The target is the bacillithiol system redox-active protein YtxJ from a Flavobacteriales bacterium.

Target sequence: MAFSFFKKNSSDHADPESMWTALRSLDQWEQIVKKSHDTPQLIFKHSTRCGVSRMVLREFEREWQGDHPCYYLDLLAHRDVSNAIAESTGVLHQSPQIIILKEGKAIYDASHQSISAQESLAKIEIAINAQ

Starting binder sequence: DPILFAIIQVILFYLFRDLDKIIRILKRRGLEEKVYEVKKYSQILDKVNEKPDEEGLRVIEYVTINIYGIMKEVGITLEQVEKEPQ

A model of the two together, with the target as the first chain:
């Protein structure tokens, strides 16, 4: 309970209480796919050298009000994971990009300035309520 | 060059916004092959972000010309793109 207030935006640092869990490996990706059968999983694909990606990420962090699982993928560091996501979901890679996964399938994706924390949360909540 | 990098970032900000709007219009029209084409061009622009230089400006010009070509082919006007919500 008290722990969820630690999920506020940590816009400036590697805060262990941030909304993000870092996605660094294919094994983690496989576990995310499995967990998506329990609850929707959000993946934010971020390019650290991309100004659009940095701007979108900061706005997403500022506006995120959910407590659902959110993963952060550093595209420059983990291209193997990025490739695996595109292959398993059929969603053409873009940067930045969010993907919401449910039951192993991408139920929503958005890229660039179309990424919205409010819309992402709404999509997750609709998917949960449709169970 | 930090000045060139900043100029490219500003150009890409507005270009991605417009490409995302075009994709939404194309999806609404059921033109999925054209959606794929525009997304492929968008991927080319993502790579310019990774390595901004003078070649990046040429790539942006190339993409812009081809996107206008697609718009003309399928009957999307600049006014329709401007009116499309973000």
């Amino acid at each position: 309970m008290a722990f969820s207030f630690f999920k506020k935006n940590s816009s400036d640092h590697a805060d262990p209480e941030s909304m993000w869990t870092a996605l660094r490996s294919l094994d983690q990706w496989e576990q995310i796919v499995k967990k998506s059968h329990d609850t929707p999983q959000l993946i934010f694909k971020h390019s650290t050298r991309c100004g659009v990606s940095r701007m979108v990420l900061r706005e997403f962090e500022r506006e995120w009000q959910g407590d659902h699982p959110c993963y952060y993928l550093d595209l420059l560091a983990h291209r193997d994971v990025s490739n695996a996501i595109a292959e398993s979901t059929g969603v053409l890679h873009q940067s930045p990009q969010i993907i919401i996964l449910k039951e192993g399938k991408a139920i929503y994706d958005a890229s660039h300035q179309s990424i919205s924390a409010q819309e992402s949360l709404a999509k997750i909540e609709i998917a949960i309520n449709a169970q | 060059d930090p000045i060139l990098f900043a100029i490219i970032q500003v150009i890409l900000f507005y270009l991605f916004r417009d490409l995302d709007k075009i994709i939404r219009i194309l999806k609404r029209r059921g033109l999925e092959e054209k959606v794929y084409e525009v997304k492929k061009y968008s991927q080319i622009l993502d790579k310019v972000n990774e390595k901004p230089d003078e070649e990046g400006l040429r790539v942006i010009e190339y993409v812009t010309i081809n996107i206008y070509g697609i718009m003309k082919e399928v009957g999307i006007t600049l006014e329709q793109v401007e009116k499309e919500p973000q």

All structures and changes in binding described here are computed predictions, not measurements.

The first trial makes three changes to the starting binder, which serves as the baseline: Gln9Gly, Lys39Met and Glu50Asp. Gln9, in the binder's first helix, grazes target residues Arg49 to Val52. In the second helix, Lys39 lies at the edge of the target's Leu92, Gln94 and Asp109, and Glu50 forms a salt bridge with the target's Arg79. Predicted affinity decreases, and the variant cannot be placed reliably on the target. Aspartate keeps the charge but may be too short for the salt bridge, and glycine tends to weaken a helix, although neither effect is isolated here.

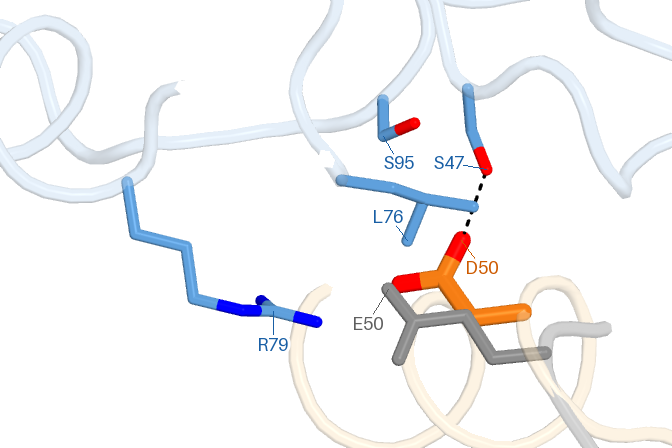
Glu50Asp beside target Leu76, Arg79 and Ser95, with the old side chain in gray, the new one in orange and the target's residues in blue. The close-ups each come from a single predicted structure, whose polar contacts are dashed; only those that persist from model to model count as bonds in the text.

The second trial combines Leu12Ile, Asp20Met and Lys39Tyr. Leu12 only brushes the target's Val52 and Lys39 is similarly peripheral, whereas Asp20 hydrogen bonds to the target's His112 and Ser114. The result is a large predicted loss, with no dependable binding arrangement. Methionine cannot reproduce the hydrogen bonds of a carboxylate, which is one plausible cause among the three changes.

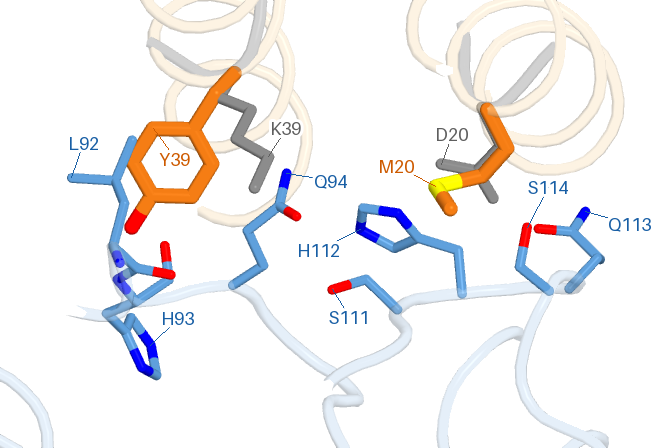
Asp20Met and Lys39Tyr near target Leu92 to Gln94 and Ser111 to Ser114, with the variant laid onto the baseline's pose.

Tyr14Ile, Asp20His and Arg24Leu come next, all in the first helix. Tyr14 has no persistent contact with the target, while Arg24 joins Asp20 in hydrogen bonding to the target's Ser114. This variant underperforms in silico, and its position on the target is uncertain. Leucine offers no side-chain hydrogen bond and histidine presents its polar atoms differently from aspartate, so Ser114 may lose both partners at once.

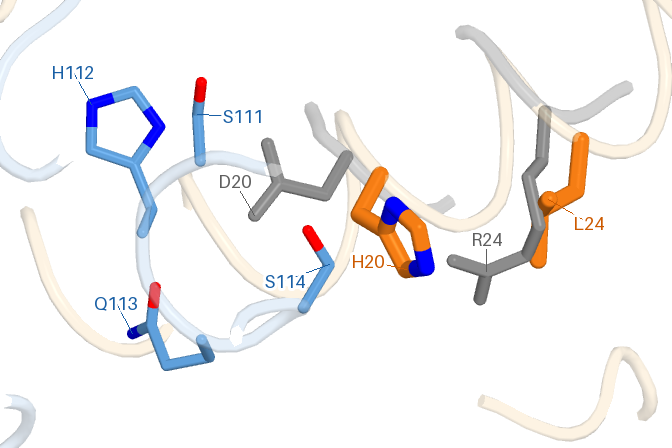
Asp20His and Arg24Leu beside target Ser111, His112, Gln113 and Ser114.

The fourth trial introduces Gln9Asn, Asp46Gly and Glu50Ala. Gln9 is a marginal contact and Glu50 pairs with the target's Arg79. Asp46, in the second helix, rests against the target's Ser95 and hydrogen bonds to its backbone and to His112. Predicted affinity is lower, and no trustworthy complex emerges. Removing two acidic side chains forfeits both the salt bridge and the hydrogen bonds of Asp46, which could account for the result.

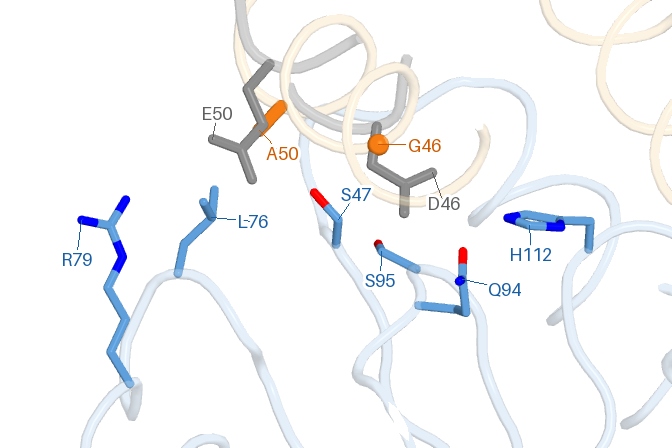
Glu50Ala and Asp46Gly with target Leu76, Arg79, Gln94, Ser95 and His112.

Phe16Ser, Lys39Tyr and Gln43Lys are then tried together. Phe16, in the first helix, lies against the target's Val52 and His112, and Lys39 makes only glancing contacts. Gln43, in the second helix, leans on the target's Leu92 and hydrogen bonds to the backbone of His93. The combination is computed to be strongly unfavorable and leaves the binder's placement unresolved. Serine is probably too small and polar to cover the surface that phenylalanine covers, though the other two changes may contribute.

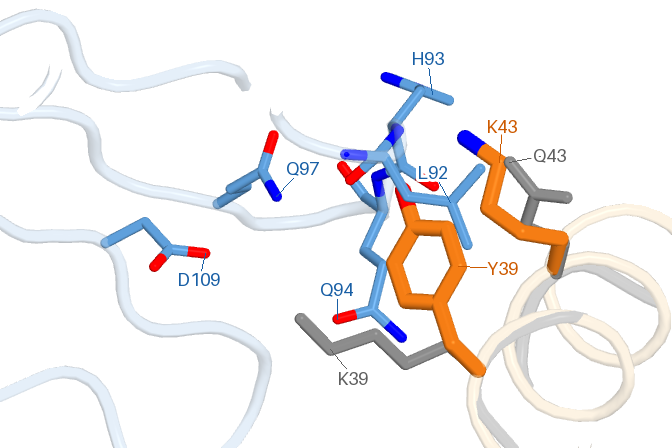
Lys39Tyr and Gln43Lys near target Leu92, His93, Gln94 and Asp109, with the variant laid onto the baseline's pose.

The sixth trial makes the single change Gln9Val, where the glutamine skims target residues Arg49 to Val52. Predicted affinity decreases, and the model no longer settles on a reliable arrangement. Such light contacts do not readily explain the loss. Valine is short, branched and less suited to a helix, so the position may need glutamine's polar reach, its helical preference or both.

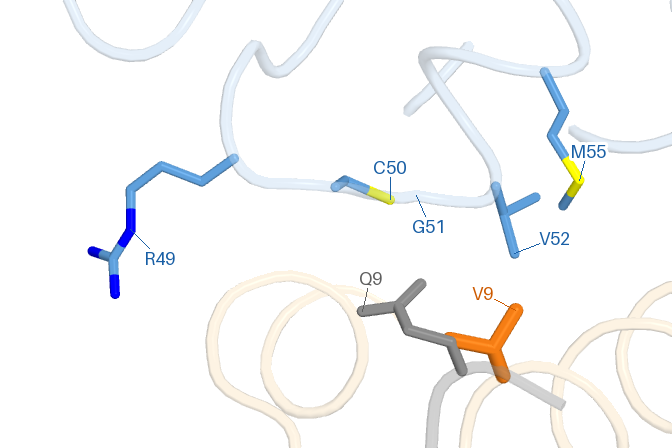
Gln9Val beside target Arg49, Cys50, Gly51, Val52 and Met55.

Leu12Tyr, Asp20Asn and Gln43Trp follow. Leu12 sits at the fringe of the target's Val52, Asp20 bonds to its His112 and Ser114, and Gln43 meets its Leu92 and His93. Predicted affinity is much lower, with no credible placement of the binder. The two large aromatic side chains may crowd the interface, so the loss cannot be assigned to the more conservative change from aspartate to asparagine.

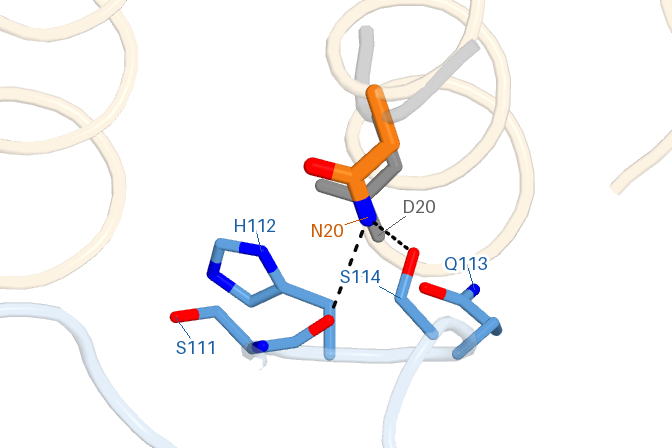
Asp20Asn with target Ser111, His112, Gln113 and Ser114.

The eighth trial, Pro52Ala, alters a binder loop residue that has no lasting contact with the target. Predicted affinity is essentially unchanged. Alanine stays clear of the target too, which suggests that the interface depends little on this proline. The change is not kept, and the starting design remains the baseline.

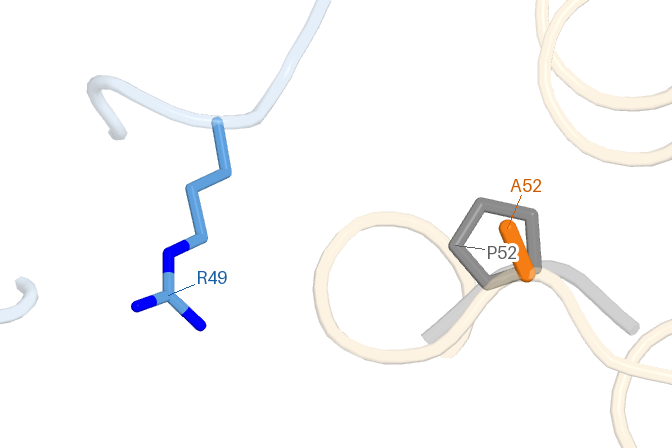
Pro52Ala shown with target Arg49.

Phe16Leu replaces the aromatic ring that lies against the target's Val52 and His112 with a smaller aliphatic group. This is a predicted gain, and the variant becomes the baseline. Leu16 retains the contact with His112, while the binder's Phe13 now reaches the target's Val52. Elsewhere, binder Glu50 settles against target Leu76, and binder Gln86 against target Gln113. Leucine may preserve the hydrophobic character of the site while letting its neighbors seat a little differently.

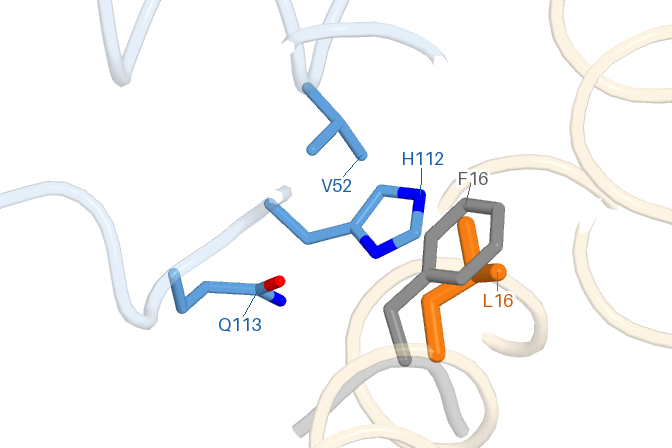
Phe16Leu among target Val52, His112 and Gln113.

The tenth trial applies Phe13Thr to this baseline. Phe13, in the first helix, nestles against the target's Val52, Met55 and Gln113, and also has a backbone hydrogen bond with Gln113. The variant underperforms in silico. Threonine keeps the hydrogen bond but loses all three packing contacts, and binder Glu50 parts from the target's Leu76 and Arg79. A large hydrophobic side chain here appears to fill the local surface and may also help hold the second helix in position.

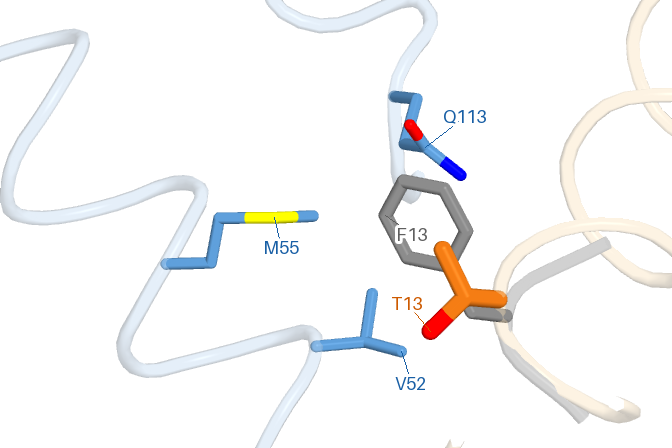
Phe13Thr with target Val52, Met55 and Gln113.

Asp20Tyr is tested on its own. In the current baseline, Asp20 both touches and hydrogen bonds to the target's His112. Predicted affinity decreases sharply, and the geometry of the complex becomes uncertain. The loss belongs to this one change, and a likely reason is that a bulky, rigid ring cannot fit beside His112 while supplying an equivalent polar contact.

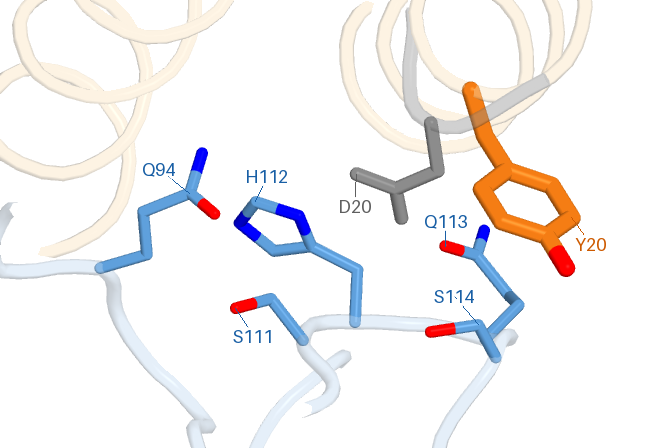
Asp20Tyr near target Gln94 and Ser111 to Ser114.

The twelfth trial combines Asp20Gln, Ser42Ala and Asn49Pro. Asp20 engages the target's His112, and in the second helix Ser42 hydrogen bonds to the target's Gln94 while Asn49 rests on its Cys50. Predicted affinity increases, and all three changes pass into the baseline. Gln20 lies against both His112 and Ser114 and hydrogen bonds to each. Ala42 only grazes Gln94 and His112, and Pro49 has no steady partner.

The surrounding contacts also shift. Binder Leu16 reaches target Val52, binder Arg17 meets target Gln113, and binder Lys39 exchanges its contact with target Leu92 for a backbone hydrogen bond with Gln94. Binder Glu50 loses the target's Leu76 and Arg79, so that salt bridge is not required for a predicted gain. Glutamine's longer, flexible arm, ending in an amide that both donates and accepts hydrogen bonds, is an attractive explanation, but no variant separates it from the other two changes.

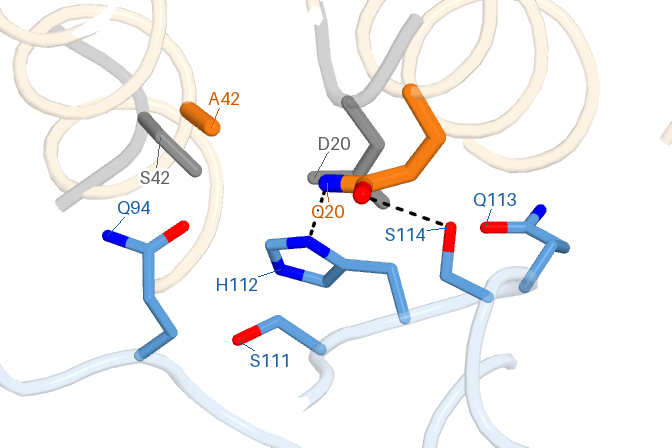
Asp20Gln and Ser42Ala with target Gln94, His112, Gln113 and Ser114.

Phe5Tyr is next combined with two reversions, Leu16Phe and Ala42Ser. Phe5, early in the first helix, has no consistent contact with the target. Leu16 touches the target's Val52 and His112, and Ala42 is loosely adjacent to its Gln94 and His112. The set is computed to be favorable and becomes the baseline. Tyr5 hydrogen bonds to the target's Arg54 and to the backbone of its Arg49, Phe16 covers the same two residues as leucine, and Ser42 recovers its bond to Gln94.

In addition, binder Gln9 now hydrogen bonds to the backbone of target Arg49 and Gly51, and binder Gln43 packs against target Leu92. Binder Phe13 stops packing against target Gln113, and a salt bridge between binder Glu50 and target Arg54 disappears. The tyrosine hydroxyl plausibly anchors this end of the helix and brings Gln9 into register. Credit remains shared, however, and the trial does not show that phenylalanine is preferable to leucine at position 16.

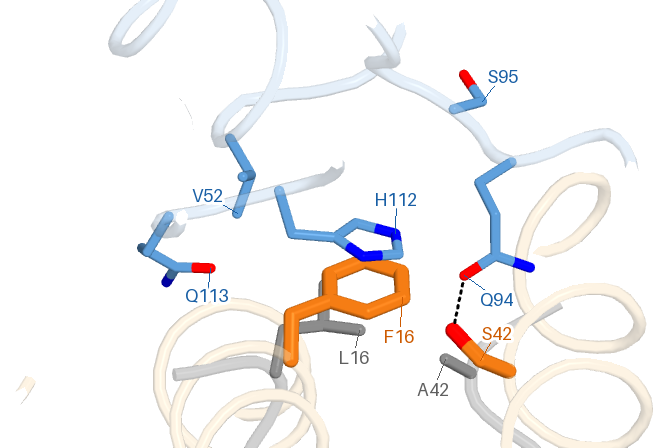
Leu16Phe and Ala42Ser with target Val52, Gln94, Ser95, His112 and Gln113.

The fourteenth trial, Phe16His, exchanges the ring lying against the target's Val52 and His112 for an imidazole. A large predicted loss follows, and the binder cannot be positioned with confidence. Since phenylalanine and leucine both serve here, whereas histidine and the earlier serine-containing variant fare poorly, the site seems to need hydrophobic bulk more than a ring.

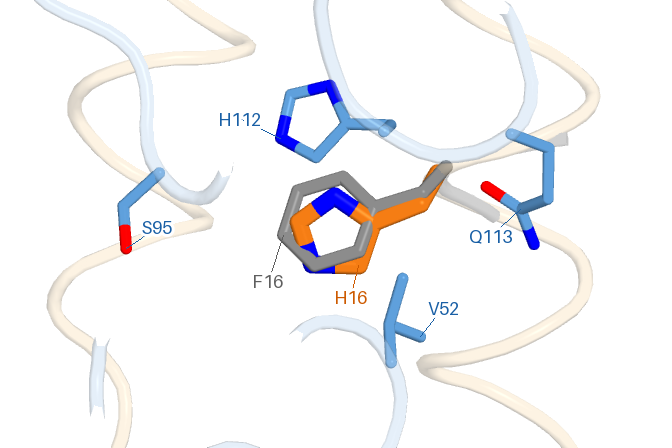
Phe16His near target Val52, Ser95, His112 and Gln113, with the variant laid onto the baseline's pose.

Gln20Thr, Lys39Gln and Ser42His alter three hydrogen-bonding positions. Gln20 bonds to the target's His112 and Ser114, while Lys39, through a backbone bond, and Ser42 both engage its Gln94. Predicted affinity is far lower, and no reliable complex is obtained. Threonine may be too short to span glutamine's two partners, and histidine may be too large for the space that serine or alanine occupies.

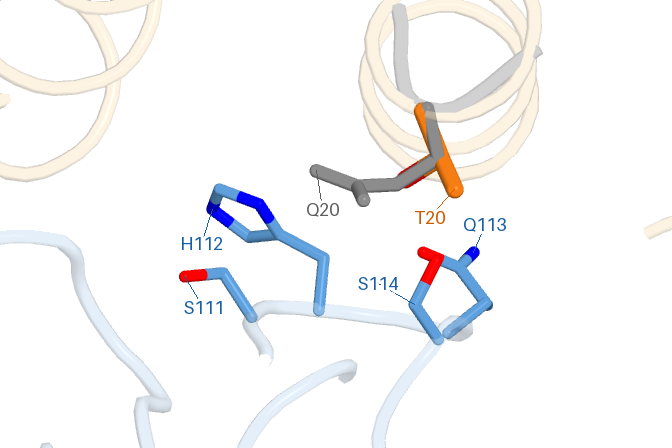
Gln20Thr beside target Ser111 to Ser114, with the variant laid onto the baseline's pose.

The sixteenth trial makes Arg17Ala, Gln43Asn and Glu50Asp. Arg17, in the first helix, only brushes the target's Gln113, and Gln43 contacts its Leu92 and the backbone of His93. In this baseline, Glu50 touches the target's Leu76, pairs with its Arg79 and has a backbone hydrogen bond with its Arg49. The variant underperforms markedly in silico, with its placement in doubt. Asparagine and aspartate each preserve a functional group while shortening the side chain by one carbon, which suggests that reach matters, although the loss of Arg17 may also contribute.

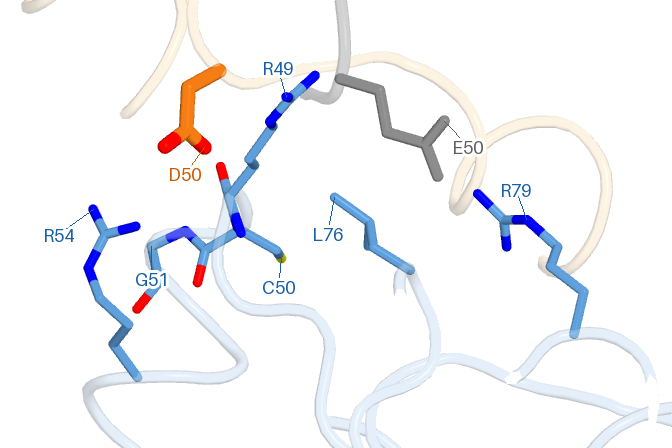
Glu50Asp near target Arg49, Arg54, Leu76 and Arg79, with the variant laid onto the baseline's pose.

Lys39Met, Asp46Tyr and Glu50Asp all fall in the second helix. Lys39 has its backbone bond with the target's Gln94, Asp46 sits against its Ser95, and Glu50 contacts its Arg49, Leu76 and Arg79. Predicted affinity decreases substantially, and again there is no dependable arrangement. Tyrosine may be too bulky beside Ser95. Every variant carrying Glu50Asp shows a predicted loss, but that change is never tested alone.

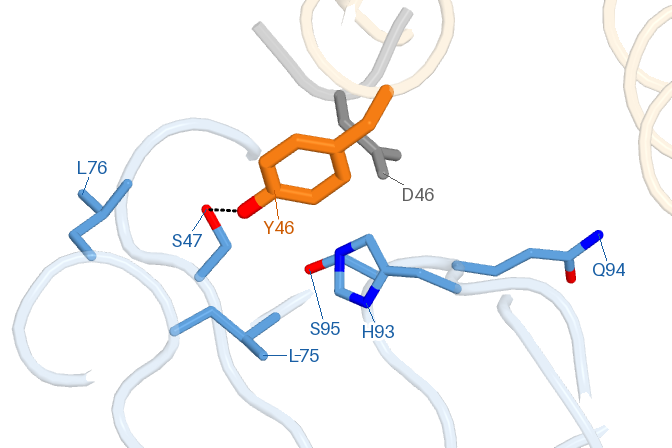
Asp46Tyr with target Leu76, His93, Gln94 and Ser95.

The best design overall is the baseline established in the thirteenth trial. It differs from the start by Phe5Tyr, Asp20Gln and Asn49Pro, its predicted affinity is much higher, and its interface is modelled with confidence.

Final binder sequence: DPILYAIIQVILFYLFRDLQKIIRILKRRGLEEKVYEVKKYSQILDKVPEKPDEEGLRVIEYVTINIYGIMKEVGITLEQVEKEPQ

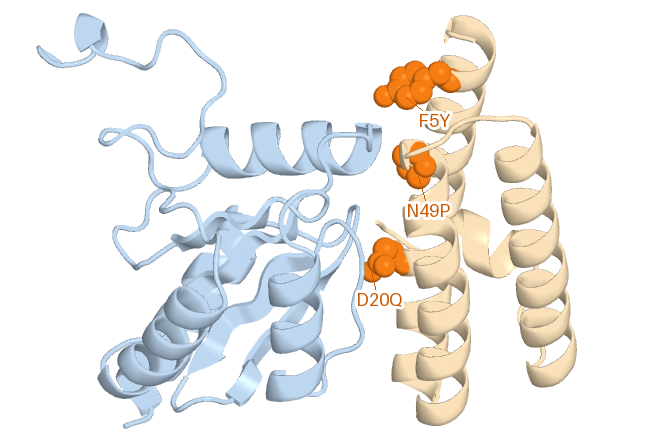
The whole final complex, with the target in pale blue, the binder in pale orange and the side chains that differ from the start as orange spheres.

Against this target, the predictions favor a first helix with a hydrophobic center and polar contacts on either side. Binder position 13 needs a large nonpolar side chain, such as phenylalanine, against the target's Val52 and Met55, and position 16 takes phenylalanine or leucine against Val52 and His112. On one side, binder Tyr5 and Gln9 hydrogen bond to the target's Arg49, Gly51 and Arg54. On the other, binder Gln20 spans the target's His112 and Ser114. The support for Tyr5 and Gln20 comes from combined changes.

In the second helix, the predictions favor a small residue at binder position 42 beside the target's Gln94, with Lys39, Lys40 and Gln43 lining target residues Leu92 to Gln94. They also favor keeping binder Asp46 against target Ser95, and the full length of binder Glu50 toward target Leu76 and Arg79. Binder Pro49 is accommodated against target Cys50, though its own contribution is unknown, and binder Lys47 lies near the like-charged target Arg79, a possible repulsion left untested. The clearest choices to avoid, each a predicted loss on its own, are valine at binder position 9, threonine at 13, histidine at 16 and tyrosine at 20. Combined changes argue more tentatively against shortening the side chains at 43 and 50 or placing bulky rings at 42, 43 and 46.